Biochemist: Our target is Smc, a chromosome partition protein from Methanobacteriaceae.

Target sequence: MKDTEARIKELEKKLKSRESDIENLQEKLRTNKDMLQDVIQEKNQIKLRLQEYDLNLTDAKLSQYQKLQEDHQKLVHRLQVTKKHLDDARDEIAILREIIDDLTHRGLFDRIRGRYPESLKKYKK

Starting minibinder, 89 residues: GERERILERIEEVAPELYRVAEQLRELNRRIRAASPEERERLRPEYERLQEEFMRLQNILFSLGRLVPGEAEDAAYDIIYEADQISDAA

Structure prediction before any mutation:
Amino acid sequence: MKDTEARIKELEKKLKSRESDIENLQEKLRTNKDMLQDVIQEKNQIKLRLQEYDLNLTDAKLSQYQKLQEDHQKLVHRLQVTKKHLDDARDEIAILREIIDDLTHRGLFDRIRGRYPESLKKYKK
Amino acid sequence: GERERILERIEEVAPELYRVAEQLRELNRRIRAASPEERERLRPEYERLQEEFMRLQNILFSLGRLVPGEAEDAAYDIIYEADQISDAA
């Protein structure tokens, strides 16, 4: 069995790794949101121009719009997945912190018990 | 607080965006069924609605960016749903 100090160090290393993962996920989320806004704005511009020139349908403009609709759907999905991963990582960090706190308090409790002099133990109560 | 006020603003804007999205869907149906002459008569209304749709979307983007996280997610969900409504024609 590993001692308590080694286990705490292992859990702290895992905690820092998940914190780094959260930073990466937040950057990805921000980038995807910016891309989503750009896609939505481009779709709206095409829709405005389509009505202006529309009535002689062009396959190229319709194809471009369909691609943007696909991109919009993909980015929404990626945002949802990234947010779930972020929530899962946050939940794991909360659990790890609870375990580390429990192990730290248990370690402190063990040190207090080990410092009881033999003479003081007979007065306990 | 400020966060709750921003969320309330998003909830106030959302029905307006959905209403305009429905109006765009119906107008697109009319335009597709219309003669070229009728389409020209409908064009000013389409342009007005499309510009209002874009304006309301920009308001939601701005509100969402003020409170990253839940408010931003709500704004994007509303924008996506309204976009799907407007395109359902």

What is the site like?

Structural biologist: It is mostly helical, mixing charged and polar side chains with hydrophobic ones. The binder's second helix runs along the target from D34 to L55, while its third helix and the preceding loop meet target K33, K43, K47, H72 and K83. All structures and binding changes here are computed rather than measured. Each round is compared with the best design so far, the reference.

Biochemist: With I31→S, Y46→L, E47→Q and I79→N, does the binder become less sticky?

Structural biologist: Yes, it is predicted to be far less sticky. In the reference, binder Y46 hydrogen-bonds to the backbone of target K47 and rests against Q51, and binder E47 lies on target L48. The two isoleucines only graze target Q51 and I40. The variant has no reliable placement, and no single replacement can be blamed.

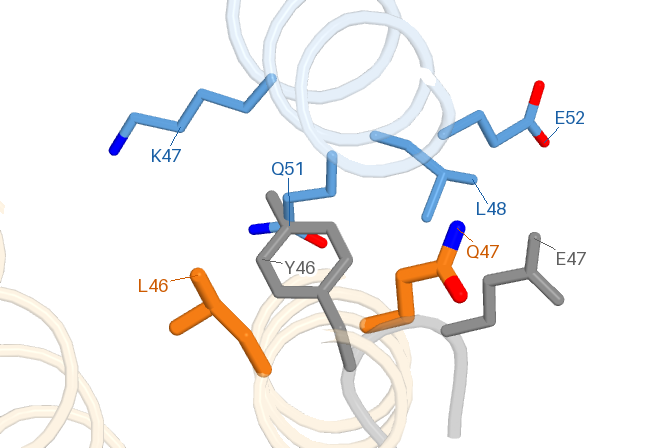
Binder E47→Q and Y46→L, with old side chains gray, new ones orange, and target K47, L48, Q51 and E52 blue. In every panel, a dashed line is a polar contact in that particular model; the text counts only contacts that most of the models share.

Biochemist: Before I put F61→W on the order sheet, does it hurt binding?

Structural biologist: Yes, predicted binding suffers. Binder F61 sits against target Q37 and I40. The larger tryptophan may not fit there, though its position is too uncertain to tell.

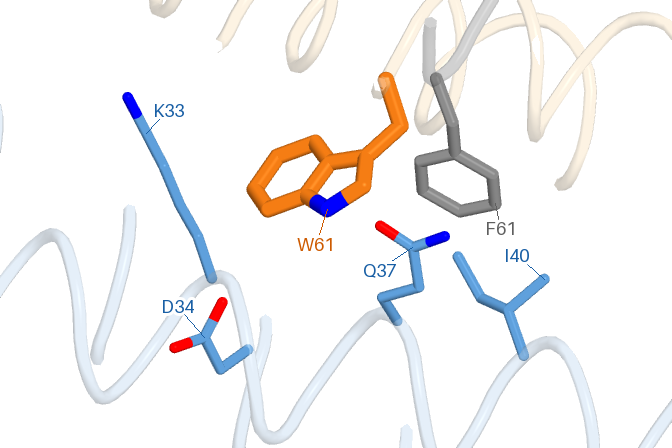
Binder F61→W with target K33, D34, Q37 and I40.

Biochemist: What does Y76→K do to binding?

Structural biologist: It weakens predicted binding. This third-helix tyrosine leans on target K33; lysine instead forms a salt bridge with target D34 and contacts Q37. The binder shifts and its R65 loses those same partners, so the new contacts may merely displace useful ones.

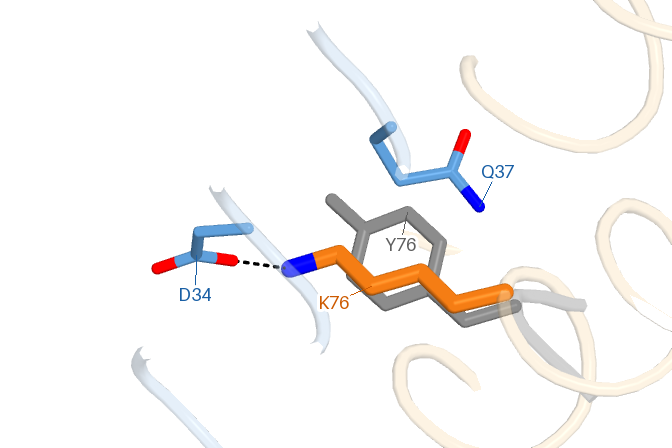
Binder Y76→K with target D34 and Q37, the old binder overlaid on the new pose.

Biochemist: Suppose F53→L were introduced. What would happen?

Structural biologist: Binding would be expected to weaken. Either side chain only brushes target N44. Elsewhere, binder R65 and S86 lose hydrogen bonds while binder M54 gains packing, but the local contacts don't explain the result.

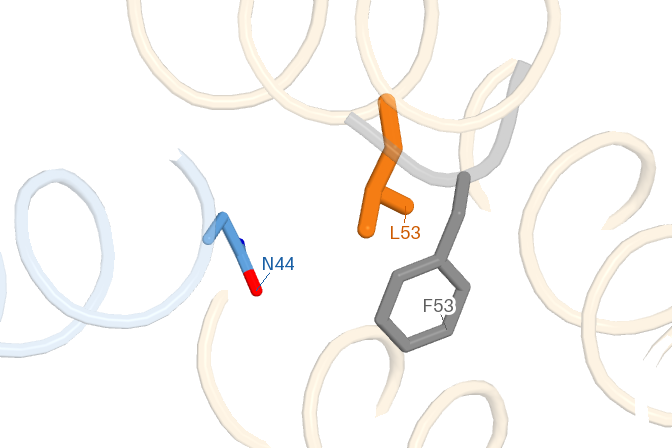
Binder F53→L with target N44.

Biochemist: Up, down or flat: binding after Q50→E?

Structural biologist: Far down, in the prediction. Binder Q50, on the second helix, hydrogen-bonds to target N44 and nestles against K47 and L48. The variant cannot be placed with confidence; perhaps this packed spot tolerates a charge poorly.

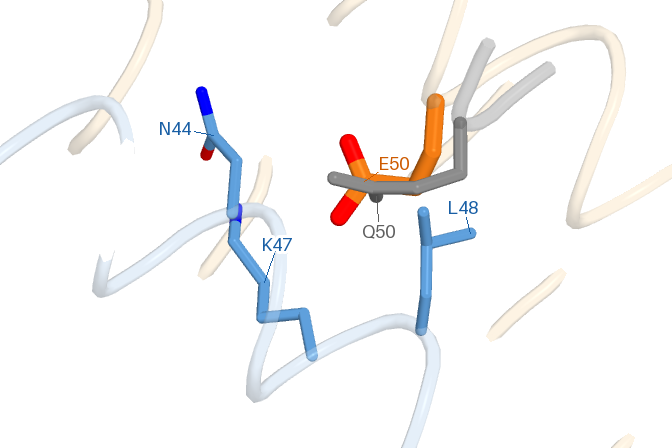
Binder Q50→E with target N44, K47 and L48.

Biochemist: Is the binder less sticky with R39→N, E72→L, D83→E and D87→N?

Structural biologist: Yes, much less, as modelled, and no dependable pose emerges. In the reference, binder R39 touches target L55, and the three acids form salt bridges with target K33, K43 and K47. Removing two of those negative charges plausibly contributes.

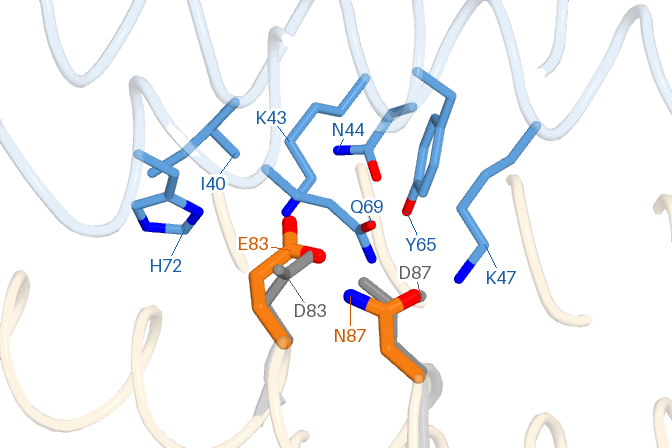
Binder D83→E and D87→N, overlaid on the earlier pose, with target K43, K47, Y65, Q69 and H72.

Biochemist: Before I order I31→Q, F61→S, D83→Q and D87→V, do they hurt?

Structural biologist: Yes, computed binding suffers badly, leaving the pose unresolved. The set removes the ring lying on target Q37 and I40 and the acids facing target K43 and K47. Either loss could matter.

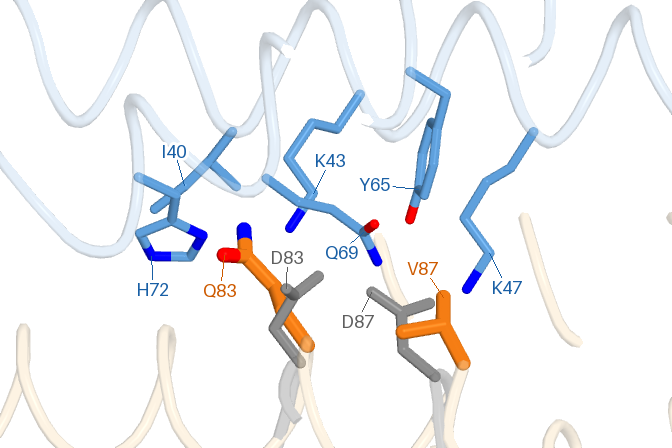
Binder D87→V and D83→Q, overlaid on the earlier pose, with target I40, K43, K47 and H72.

Biochemist: What does Q50→M do?

Structural biologist: It strengthens predicted binding. Methionine gives up glutamine's hydrogen bond to target N44 but fits against N44, K47 and L48. A flexible, nonpolar chain probably suits the leucine and the lysine's hydrocarbon stem, which would also explain why glutamate fares poorly. This variant becomes the reference.

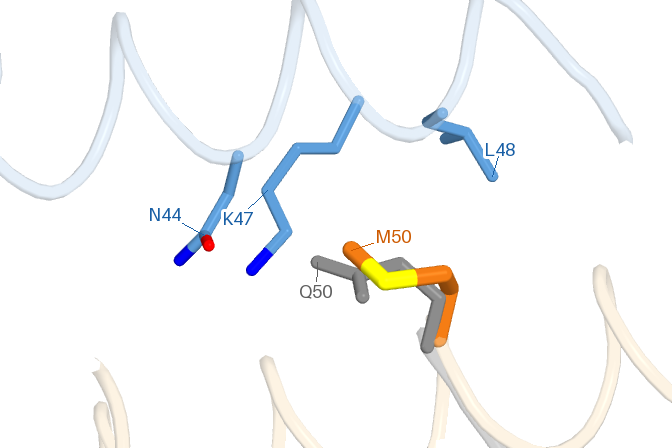
Binder Q50→M with target N44, K47 and L48.

Biochemist: Suppose we add R43→K and E47→R?

Structural biologist: Binding is expected to improve. Binder R43 rests on target Q51, whereas lysine hydrogen-bonds to the backbone of target E52 and Y53 and pairs with D54. Binder E47 has no stable partner in this reference, while arginine forms a salt bridge with target E52. Matching this acidic patch probably helps, and both replacements carry forward.

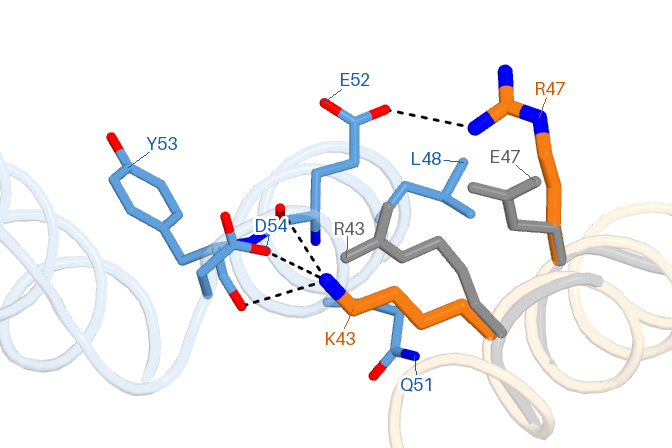
Binder R43→K and E47→R with target Q51, E52, Y53 and D54, the old binder overlaid on the new pose.

Biochemist: Up, down or flat after D87→E?

Structural biologist: About flat, by prediction. Either acid reaches target K43 and K47. Glutamate adds a hydrogen bond to target H72, but binder S86 loses its bond to target K47, perhaps an even trade. The reference keeps aspartate.

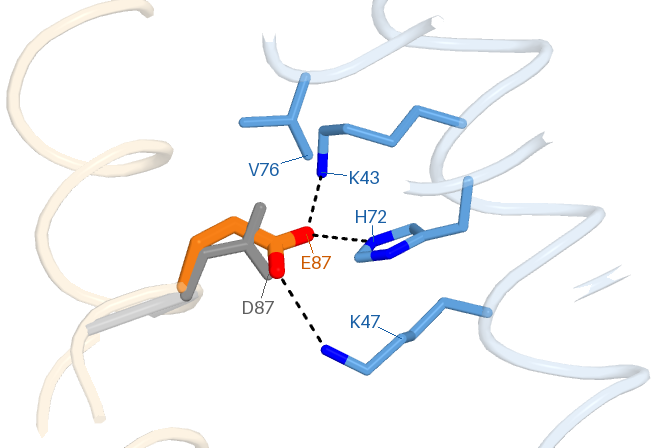
Binder D87→E with target K43, K47, H72 and V76.

Biochemist: Do Y46→F and Y76→R make the binder less sticky?

Structural biologist: Yes, far less in the model. Phenylalanine keeps the contact with target Q51 and adds K47 and L48. At binder position 76, a ring lying on target K33 and L36 gives way to a positive charge near K33, which may repel it. The binder shifts and loses contact with target L55.

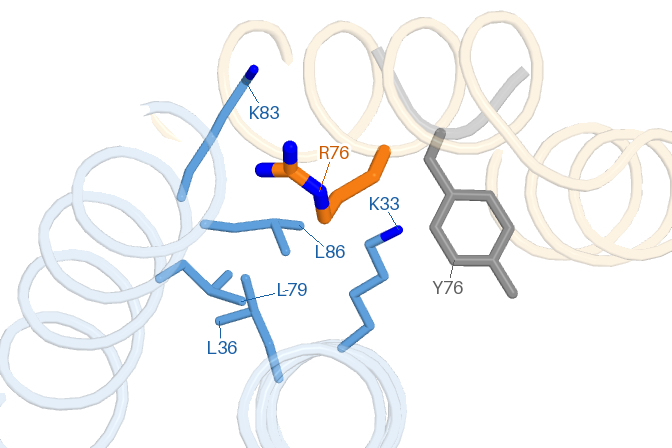
Binder Y76→R with target K33, L36, L79, K83 and L86.

Biochemist: Before R39→Y and E72→Q go on the order sheet, do they hurt?

Structural biologist: Yes, predicted binding suffers greatly, with no trustworthy pose. Binder R39 normally meets target L55, and binder E72 pairs with target K33. Losing that salt bridge could matter, but so could the bulky new ring.

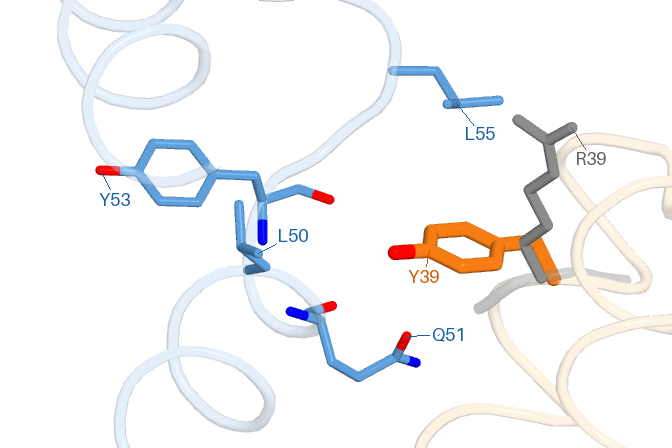
Binder R39→Y, overlaid on the earlier pose, with target L50, Q51, Y53 and L55.

Biochemist: What does R65→V do to binding?

Structural biologist: It sharply weakens modelled binding. Arginine hydrogen-bonds to target Q37, while valine finds no lasting partner. The binder moves and loses contacts with target Y53 and L55, suggesting that the long polar side chain helps hold the second helix in place.

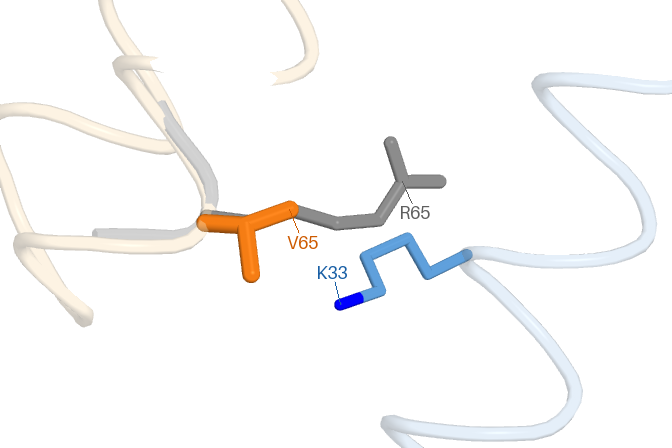
Binder R65→V with target K33, the old binder overlaid on the new pose.

Biochemist: Suppose D77→W were introduced?

Structural biologist: Binding would be expected to weaken greatly. This third-helix aspartate forms salt bridges with target K83 and R90, despite lying near the target's own D87. Tryptophan instead lies against target V76 and Q80, and distant contacts with Y53 and L55 disappear. The added packing apparently cannot replace the charge pairing.

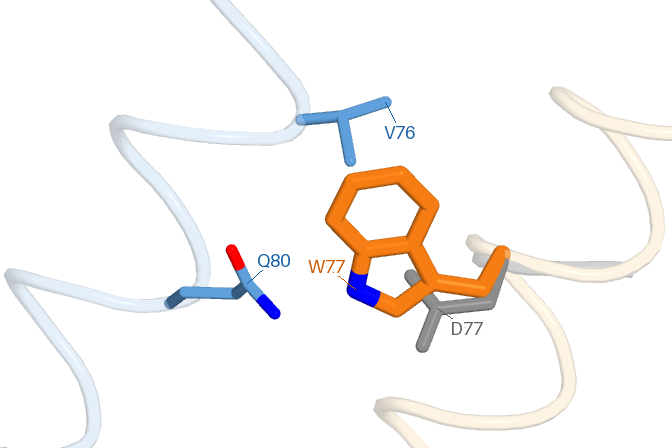
Binder D77→W with target V76 and Q80, the old binder overlaid on the new pose.

Biochemist: Up, down or flat after E70→D, E72→D, D73→T and D87→E?

Structural biologist: Up, in the prediction. In the binder's loop, position 70 goes from having no regular partner to engaging target Q26 and R97. Positions 72 and 73 give up salt bridges to target K33: the new aspartate makes a backbone hydrogen bond to it, and threonine sits against target L86 and hydrogen-bonds to R90. Binder E87 keeps its lysine partners and adds target H72. Since that replacement is neutral alone, the loop probably supplies the gain. All four enter the reference.

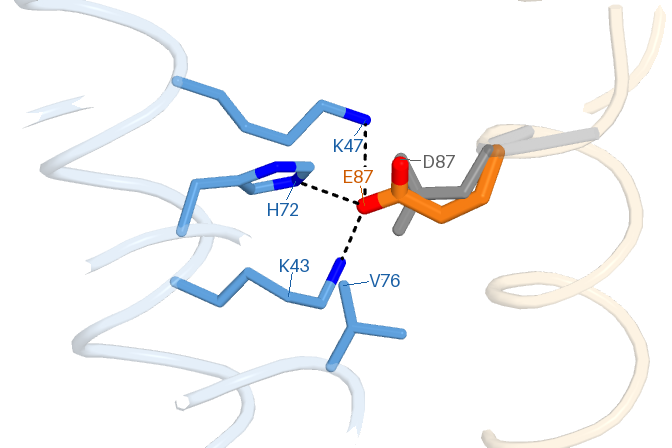
Binder D87→E beside target K43, K47, H72 and V76.

Biochemist: With T73→E and Y80→D, is the binder less sticky?

Structural biologist: Yes, far less, as computed. Binder T73 contacts target L86 and R90, and binder Y80 covers target L79, Q80 and K83. Neither new acid holds a steady contact, so lost packing is a likely cause.

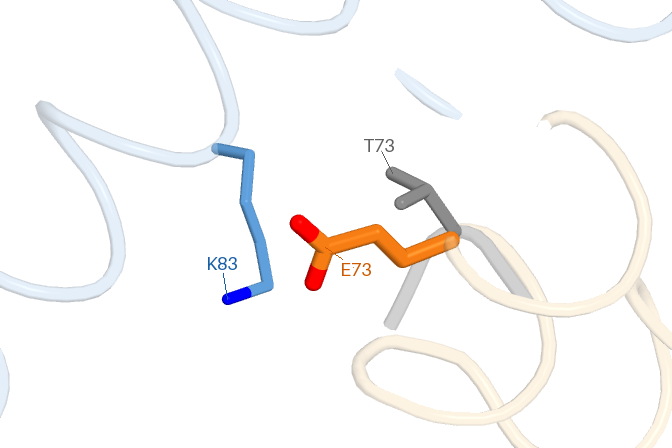
Binder T73→E with target K83, the old binder overlaid on the new pose.

Biochemist: Before I order D70→E, does it hurt?

Structural biologist: No, it is predicted to be essentially neutral. Contacts with target Q26 and R97 give way to a backbone hydrogen bond to target K33, suggesting that they are dispensable. The reference keeps aspartate.

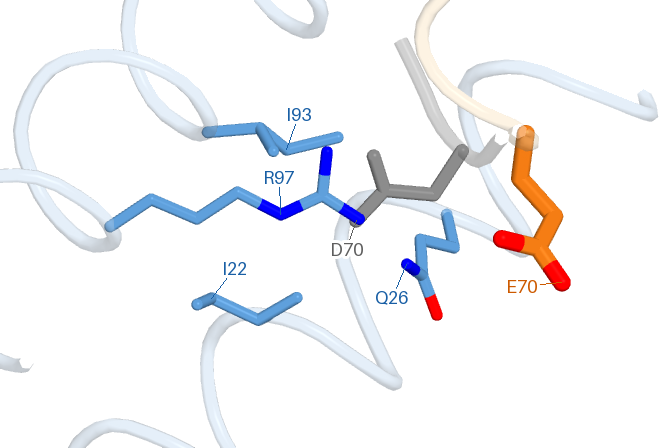
Binder D70→E with target I22, Q26, I93 and R97.

Biochemist: What do M50→N, D70→V, Y76→T and E87→Y do?

Structural biologist: They greatly weaken predicted binding. Asparagine only skims methionine's spot on target N44 and L48, and valine loses target Q26 and R97. Threonine trades target K33 and L86 for L36, while the new tyrosine meets target Y65 in place of salt bridges to K43 and K47. The binder also shifts, and these effects cannot be separated.

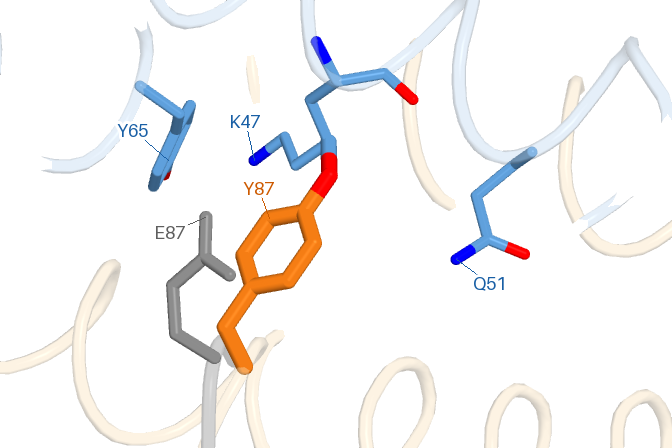
Binder E87→Y with target K47, Q51 and Y65, the old binder overlaid on the new pose.

Biochemist: Which design is best overall?

Structural biologist: The one carrying R43→K, E47→R, Q50→M, E70→D, E72→D, D73→T and D87→E. Its predicted binding is far better than the starting design's, and its interface is modelled with confidence.

Final sequence: GERERILERIEEVAPELYRVAEQLRELNRRIRAASPEERERLKPEYRRLMEEFMRLQNILFSLGRLVPGDADTAAYDIIYEADQISEAA

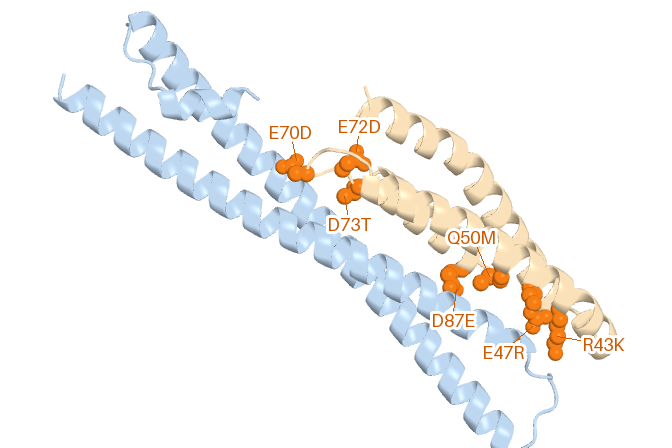
The final complex, with the target pale blue, the binder pale orange and side chains that differ from the start as orange spheres.

Biochemist: So what does this target want from a binder?

Structural biologist: Along the binder's second helix, the predictions favor methionine at 50 against target N44 and L48, the only gain traced to a single replacement. They also favor lysine at 43 together with arginine at 47, facing target D54 and E52, and keeping binder F53, F61 and R65.

On the third helix, they favor acids facing the target's basic residues: binder D77 for target K83 and R90, binder D83 for target K43, and either acid at 87 for target K43 and K47. In the loop, binder D72 and T73 do well together, and either acid serves at 70. Binder tyrosines 46, 76 and 80 supply packing, although the evidence for 46, 80 and 83 comes only from combined replacements.

The predictions argue against glutamate at binder position 50, a positive charge at 76, tryptophan at 61 or 77, leucine at 53, valine at 65, and combinations that strip away the acids facing the target's lysines.